Engineer: This site on peptide deformylase from an Eisenbacteria bacterium is mostly a short helix, with greasy side chains set among polar and charged ones. How does a binder cover the former while finding partners for the latter?

The target sequence is: MAVRPVRIYGDPVLRQKSAPVTEFDDSLRALVADMFDTMAAYNGVGLAANQVGVAQRVFVVDVPQEEGPNERFAVINPVLEKREGHEKGEEGCLSMPGIVEDVVRAESLWLKGFDEYGKPFERKVSGYLARAIQHEADHVDGVLFTDRLSIVTRQLLRKKLDELIRGELPPGYHPAKGPKGPKGEGASS

The starting design, an 84-residue minibinder, is: SLEGMSNEQIKDVMVEMYEKFEERLKKAKSEETVDDLYEAMMELIEQLMEVQKDSEEMMKLIEELREKLLALYIKYMAIVRANQ

Co-folded model of the target and the binder:
Amino acid sequence: MAVRPVRIYGDPVLRQKSAPVTEFDDSLRALVADMFDTMAAYNGVGLAANQVGVAQRVFVVDVPQEEGPNERFAVINPVLEKREGHEKGEEGCLSMPGIVEDVVRAESLWLKGFDEYGKPFERKVSGYLARAIQHEADHVDGVLFTDRLSIVTRQLLRKKLDELIRGELPPGYHPAKGPKGPKGEGASS
Amino acid sequence: SLEGMSNEQIKDVMVEMYEKFEERLKKAKSEETVDDLYEAMMELIEQLMEVQKDSEEMMKLIEELREKLLALYIKYMAIVRANQ
Repeated sequence: MAVRPVRIYGDPVLRQKSAPVTEFDDSLRALVADMFDTMAAYNGVGLAANQVGVAQRVFVVDVPQEEGPNERFAVINPVLEKREGHEKGEEGCLSMPGIVEDVVRAESLWLKGFDEYGKPFERKVSGYLARAIQHEADHVDGVLFTDRLSIVTRQLLRKKLDELIRGELPPGYHPAKGPKGPKGEGASS
Repeated sequence: SLEGMSNEQIKDVMVEMYEKFEERLKKAKSEETVDDLYEAMMELIEQLMEVQKDSEEMMKLIEELREKLLALYIKYMAIVRANQ
């Protein structure tokens, strides 16, 4: 199990619509394990496979809750249905270090998919977990949270995004070892 | 893009430009940040002027916005310089 390099804004893989997983084999489980390690190294709450250069419909979450252990699981071939409500909240992305903006997401939804062993599941999710899941589901479709911002907000971010395209990262950030700053705030993926 | 927006939608964008610029300037701690925010707004001003170049009414509103943004820039640049 290993930390994989996180692909940064401007990398074409982040815009690729990921392909469905057809085989639930040891290579898939190794990818999922590496994605959990990578997400932990970056103090993230979500990560999609294309963010580590693998254009497959796979994401992981590790989301804090008020009590008890984090909601930590993998979703293969996700399907999101029955979105209800709207909630505005801060989102960041491990592929866009140094950028945090408010995004409107559904407050709740019904999630379907498979685990990394090919077992199907479905569950209703809400709140911060639903936010993280919607963020990651966008990634597997090549959609970034900046696509959901107003034209004004995107313009205010343009210089920072151009810097990321040029490989200019925030001080102390290392793409192969994760951020060295404070733990993330709001939804990060 | 701004193309294809109604005049009402463009006026909404202009209101947001002023509000978001001021909001971000209140948090700015360096001259570079103030300059970067202002440059982003001036690029949008140029885009608005291009889209609305044949409308005297809208061009006047855009010029008024440009002046308001400049006033915010001057104010917050002075504040940042005083705090350094």

Analyst: It begins by laying its first two helices against the site. On the target, Ile151, Val152 and Leu156 offer nonpolar surface, while Glu101, Ser150, Thr153, Gln155, Arg158 and Lys159 offer hydrogen bonds or charges. All structures and binding effects here are computed, and none is measured. Each mutant is compared with the working design, the best one so far.

Engineer: What does Ala40→Tyr do in the binder's second helix?

Analyst: It is predicted to weaken binding. Ala40 rests against the target's Gln155 and Leu156 and hydrogen-bonds to Gln155 through its backbone. With tyrosine, no reliable bound arrangement emerges, so crowding by the ring is only an inference. Alanine stays.

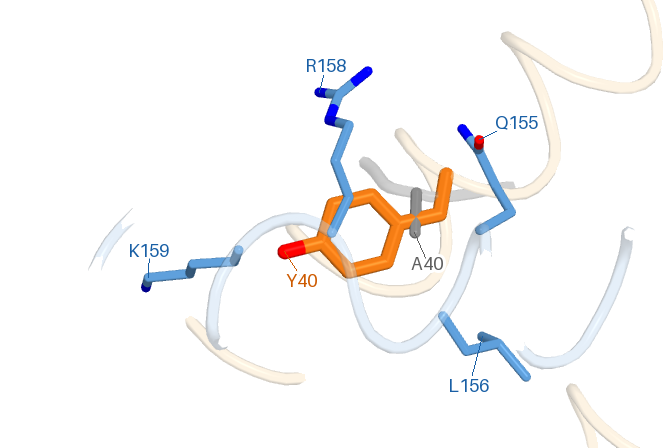
Binder Ala40→Tyr near target Gln155, Leu156, Arg158 and Lys159, with the old side chain gray, the new one orange and target residues blue. Dashes in these pictures mark polar contacts in a single prediction; the description keeps to bonds found in a majority of the models.

Engineer: And Ala40→Thr?

Analyst: That replacement is predicted to be tolerated. Threonine keeps the backbone bond and side-chain contact with Gln155 but loses Leu156. The binder's Glu39 picks up the target's Lys159, and its Met41 reaches Gln155. A modest side chain apparently fits, but with no net gain we keep alanine.

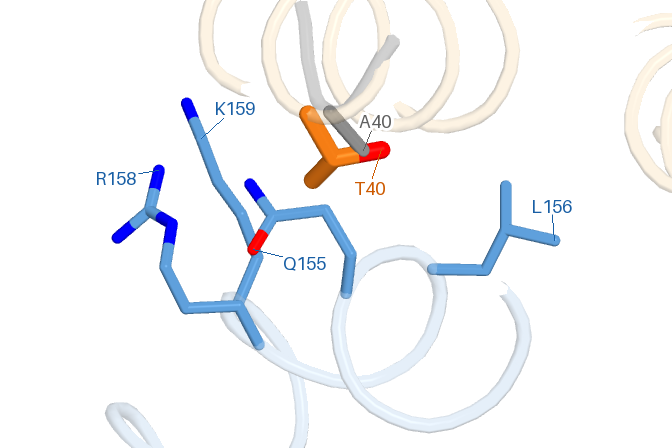
Binder Ala40→Thr beside target Gln155, Leu156, Arg158 and Lys159.

Engineer: How does Val13→Ile fare in the first helix?

Analyst: Predicted binding is essentially unchanged. Valine sits against the target's Ile151, whereas isoleucine, though larger, only grazes Ile151 and Val152. The extra carbon buys no closer fit, and valine remains.

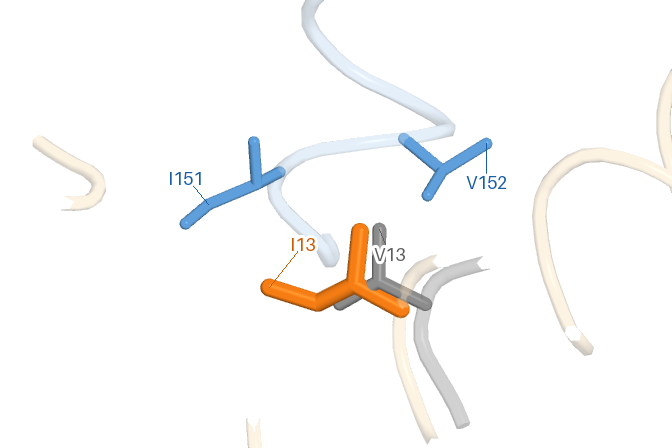
Binder Val13→Ile with target Ile151 and Val152.

Engineer: What about Glu16→Thr, on the same helix?

Analyst: Predicted affinity decreases sharply. Glu16 hydrogen-bonds to Ser150, in a target loop, and lies against Val152. The mutant has no dependable docked position, but threonine is plausibly too short to do both jobs, and it lacks the charge. Glutamate stays.

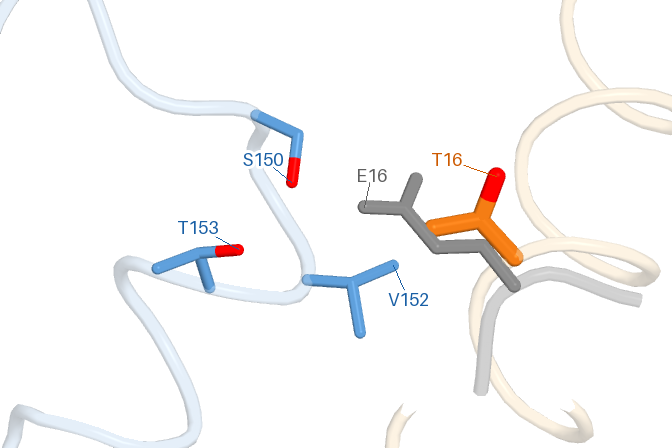
Binder Glu16→Thr near target Ser150, Val152 and Thr153.

Engineer: Then Glu16→Gln?

Analyst: Predicted binding is weaker, though the drop is smaller than with threonine. Again the complex is too uncertain to read contacts from. Glutamine has glutamate's length and can hydrogen-bond, so reach alone seems insufficient. The charged carboxylate may be the better acceptor for Ser150, and we retain it.

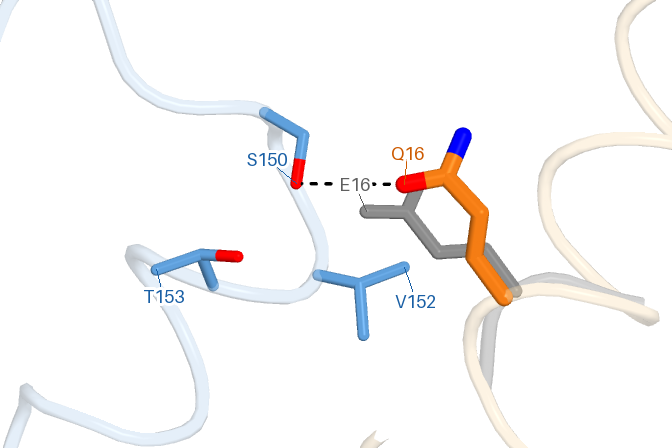
Binder Glu16→Gln near target Ser150, Val152 and Thr153.

Engineer: What happens with Leu37→Trp in the second helix?

Analyst: This is predicted to strengthen binding. Leucine only brushes the target's Leu156, while tryptophan settles against it. The broad indole ring probably closes a gap and shields more nonpolar surface from water. Trp37 enters the working design.

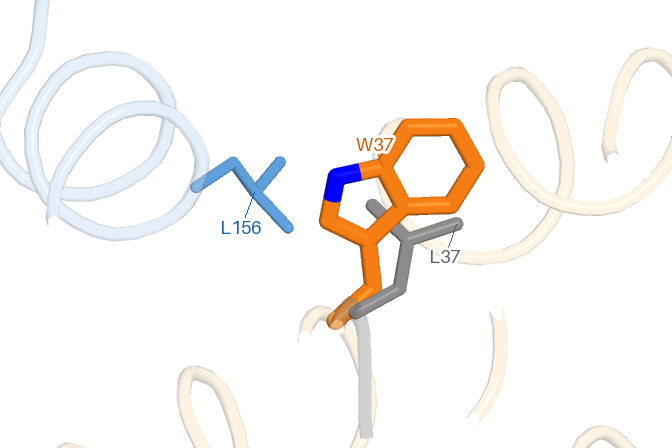
Binder Leu37→Trp beside target Leu156.

Engineer: And Arg24→His in the first helix?

Analyst: Predicted affinity holds about level. Arginine forms a salt bridge with Glu101, on a target strand, and contacts Leu156. Histidine trades the bridge for a hydrogen bond and leans on both residues. Elsewhere, the binder's Val13 loses Ile151, and its Glu23 comes near the target's like-charged Asp102. The bridge looks replaceable, but this exchange gains nothing, so arginine stays.

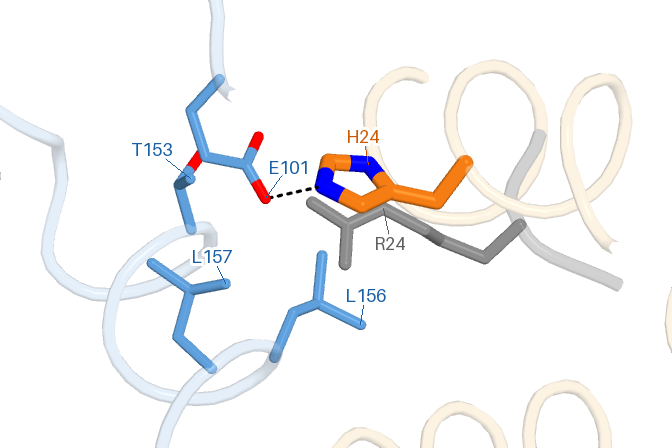
Binder Arg24→His among target Glu101, Thr153, Leu156 and Leu157.

Engineer: What comes of Ala40→Trp?

Analyst: It is predicted to be severely damaging. Alanine's close approach to Gln155 and Leu156 gives way to a complex that cannot be placed with confidence. Since tyrosine also does poorly and threonine is tolerated, the likely problem is bulk where the helices meet. We keep alanine.

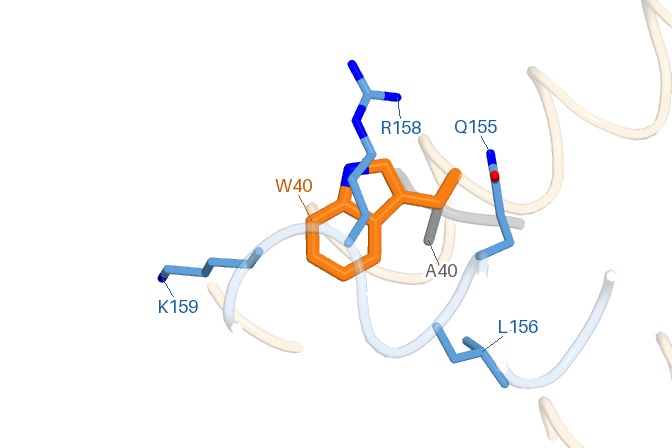
Binder Ala40→Trp near target Gln155, Leu156, Arg158 and Lys159.

Engineer: How about Glu16→Lys?

Analyst: Predicted binding is far weaker, and no trustworthy arrangement shows what becomes of the Ser150 and Val152 contacts. Lysine is long, but its positive tip cannot accept a hydrogen bond. Threonine, glutamine and lysine all remove the carboxylate, which suggests that this group is what matters. Glu16 is retained.

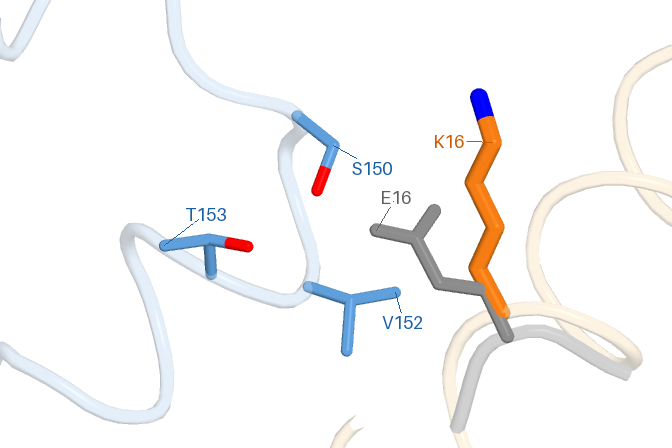
Binder Glu16→Lys near target Ser150, Val152 and Thr153.

Engineer: What does Arg24→Tyr give?

Analyst: Predicted affinity increases. Tyrosine hydrogen-bonds to Glu101 in place of the salt bridge, and lies against Glu101, Leu156 and now Leu157. The binder's Lys20 takes up a salt bridge with Glu101, although its Glu23 also nears that negative charge. Tyrosine may outdo arginine and histidine because it serves the acid while also covering Leu157, which neither of them reaches. Tyr24 joins Trp37 in the working design.

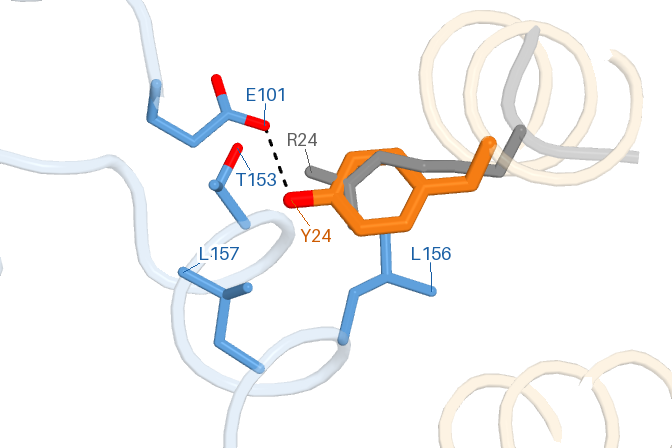
Binder Arg24→Tyr among target Glu101, Thr153, Leu156 and Leu157.

Engineer: And Glu32→Gln in the second helix?

Analyst: There is no appreciable change in predicted binding. Glu32 has no lasting contact with the target, and glutamine merely skims Lys159. The binder's Lys20 gains contact with Thr153, and its Glu23 no longer sits close to Glu101, but these shifts bring no overall benefit. Glutamate remains.

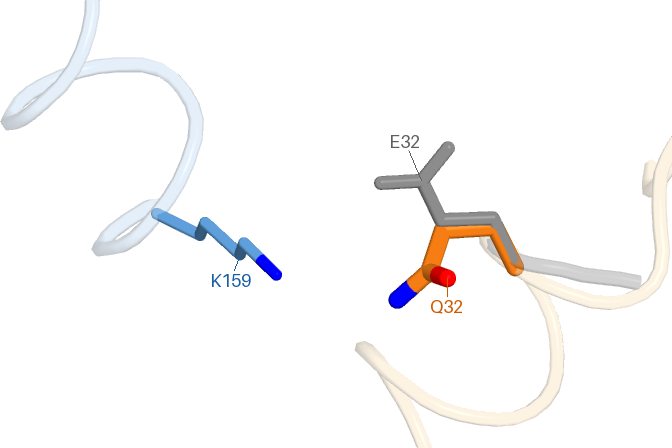
Binder Glu32→Gln near target Lys159.

Engineer: What about Ile74→Val in the third helix?

Analyst: The replacement is predicted to be advantageous. Neither side chain makes steady contact with the target, so the interface does not explain the result. A subtle change in how the binder's helices fit together is possible, but speculative. Val74 is carried forward.

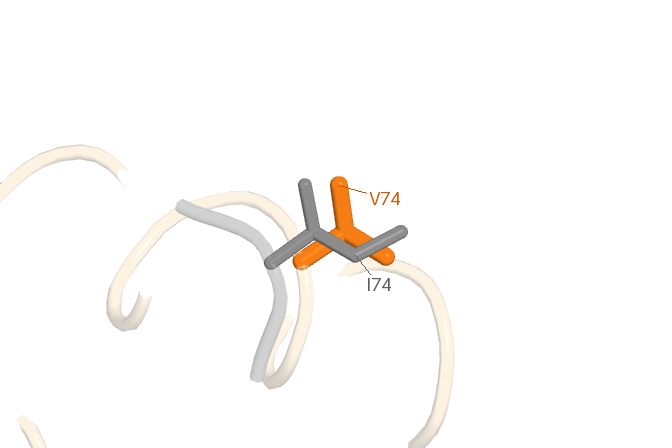
Binder Ile74→Val, with no target residue close enough to be drawn.

Engineer: How does Trp37→Tyr compare?

Analyst: Predicted binding stays much the same. Tyrosine covers Leu156 as tryptophan does, and the binder's Asp36 adds a salt bridge with the target's Arg158. Either aromatic ring seems able to span the gap that leucine leaves. The working design keeps tryptophan.

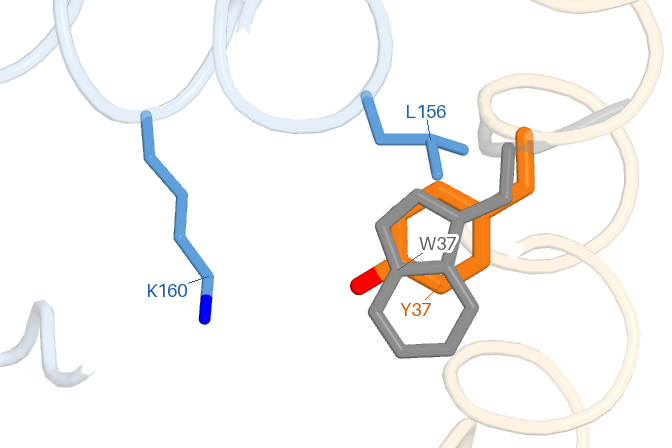
Binder Trp37→Tyr near target Leu156 and Lys160.

Engineer: And Val13→Ile on the present working design?

Analyst: Once more it is predicted to be neutral. Here valine only just reaches Val152, and isoleucine makes proper contact with Ile151. That contact comes and goes without shifting the outcome, so it probably contributes little. Valine stays.

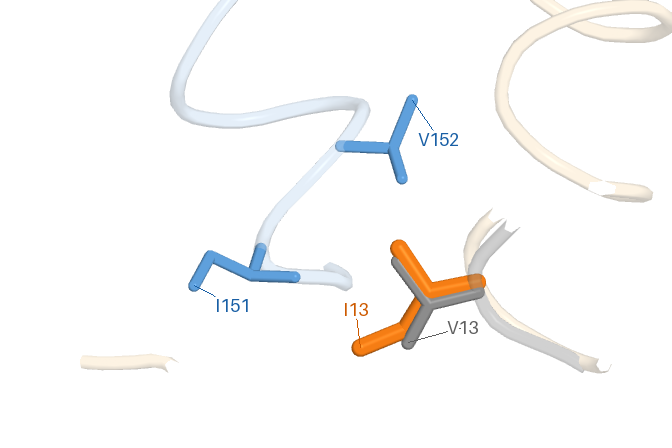
Binder Val13→Ile in the current working design, with target Ile151 and Val152.

Engineer: What does Glu43→Lys do in the second helix?

Analyst: It is predicted to be tolerated. Glutamate hydrogen-bonds to Gln155 and forms a salt bridge with Arg158. Lysine loses both and only glances off Gln155, and the backbone bond from the binder's Ala40 goes too. The contacts do not explain why this costs so little, though polar pairs exposed to water often add little net stability. Glu43 remains.

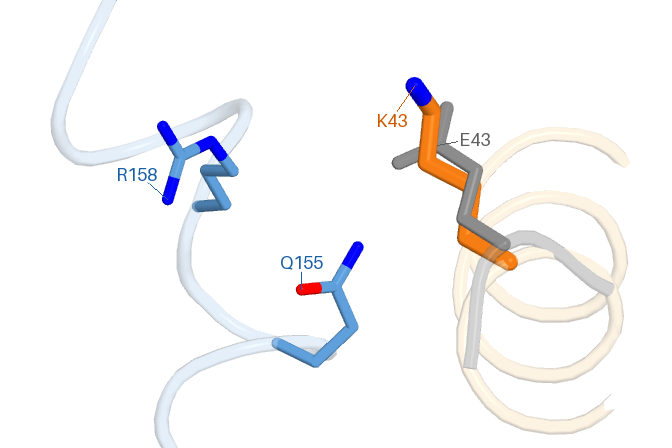
Binder Glu43→Lys beside target Gln155 and Arg158.

Engineer: And Phe21→Leu in the first helix?

Analyst: Predicted affinity hardly moves. Phenylalanine has only marginal contact with Leu156, and leucine has no steady target contact. The binder's Asp36 again gains a bridge to Arg158 with no overall improvement. The ring seems peripheral to the interface, but the mutant offers no reason to replace it.

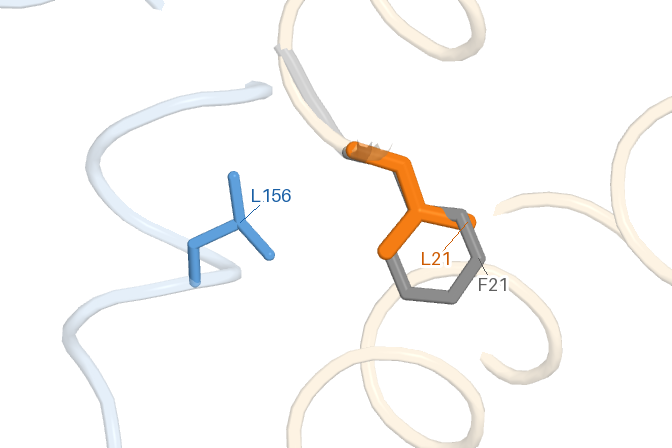
Binder Phe21→Leu near target Leu156.

Engineer: Which design is best overall?

Analyst: The one carrying Arg24→Tyr/Leu37→Trp/Ile74→Val. Its predicted binding is far stronger than the starting design's, and its interface is modelled with confidence.

Its sequence is: SLEGMSNEQIKDVMVEMYEKFEEYLKKAKSEETVDDWYEAMMELIEQLMEVQKDSEEMMKLIEELREKLLALYVKYMAIVRANQ

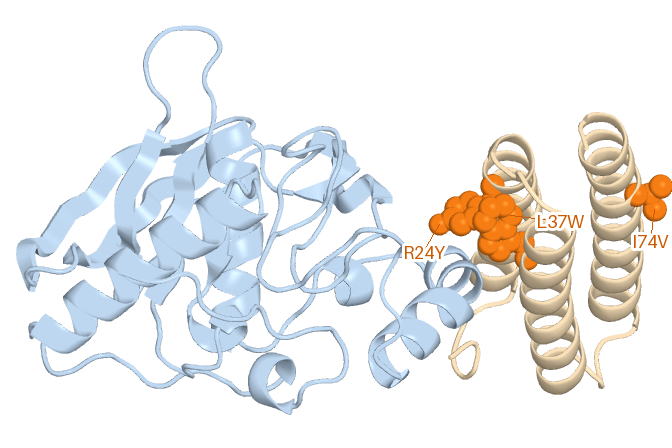
The whole final complex, with the target pale blue, the binder pale orange and the side chains that differ from the start as orange spheres.

Engineer: So what does this target want from a binder?

Analyst: The predictions favor aromatic cover around the target's Leu156. That means tryptophan or tyrosine at binder position 37, and tyrosine at 24, where it also reaches Leu157 and hydrogen-bonds to Glu101, alongside a salt bridge from the binder's Lys20. They favor glutamate at 16, facing the target's Ser150 and Val152, and a small residue at 40, close against Gln155. Valine at 74 is also preferred, for reasons the contacts do not reveal.

The binder's Leu2, Met17, Met41 and Leu44 supply further nonpolar contact along the target helix, and its Asp36 pairs with Lys159, though no mutant tests their importance. Binder positions 13, 21, 32 and 43 accept the replacements tried, even a charge reversal at 43. What the predictions argue against is a bulky ring at 40 or the loss of the carboxylate at 16.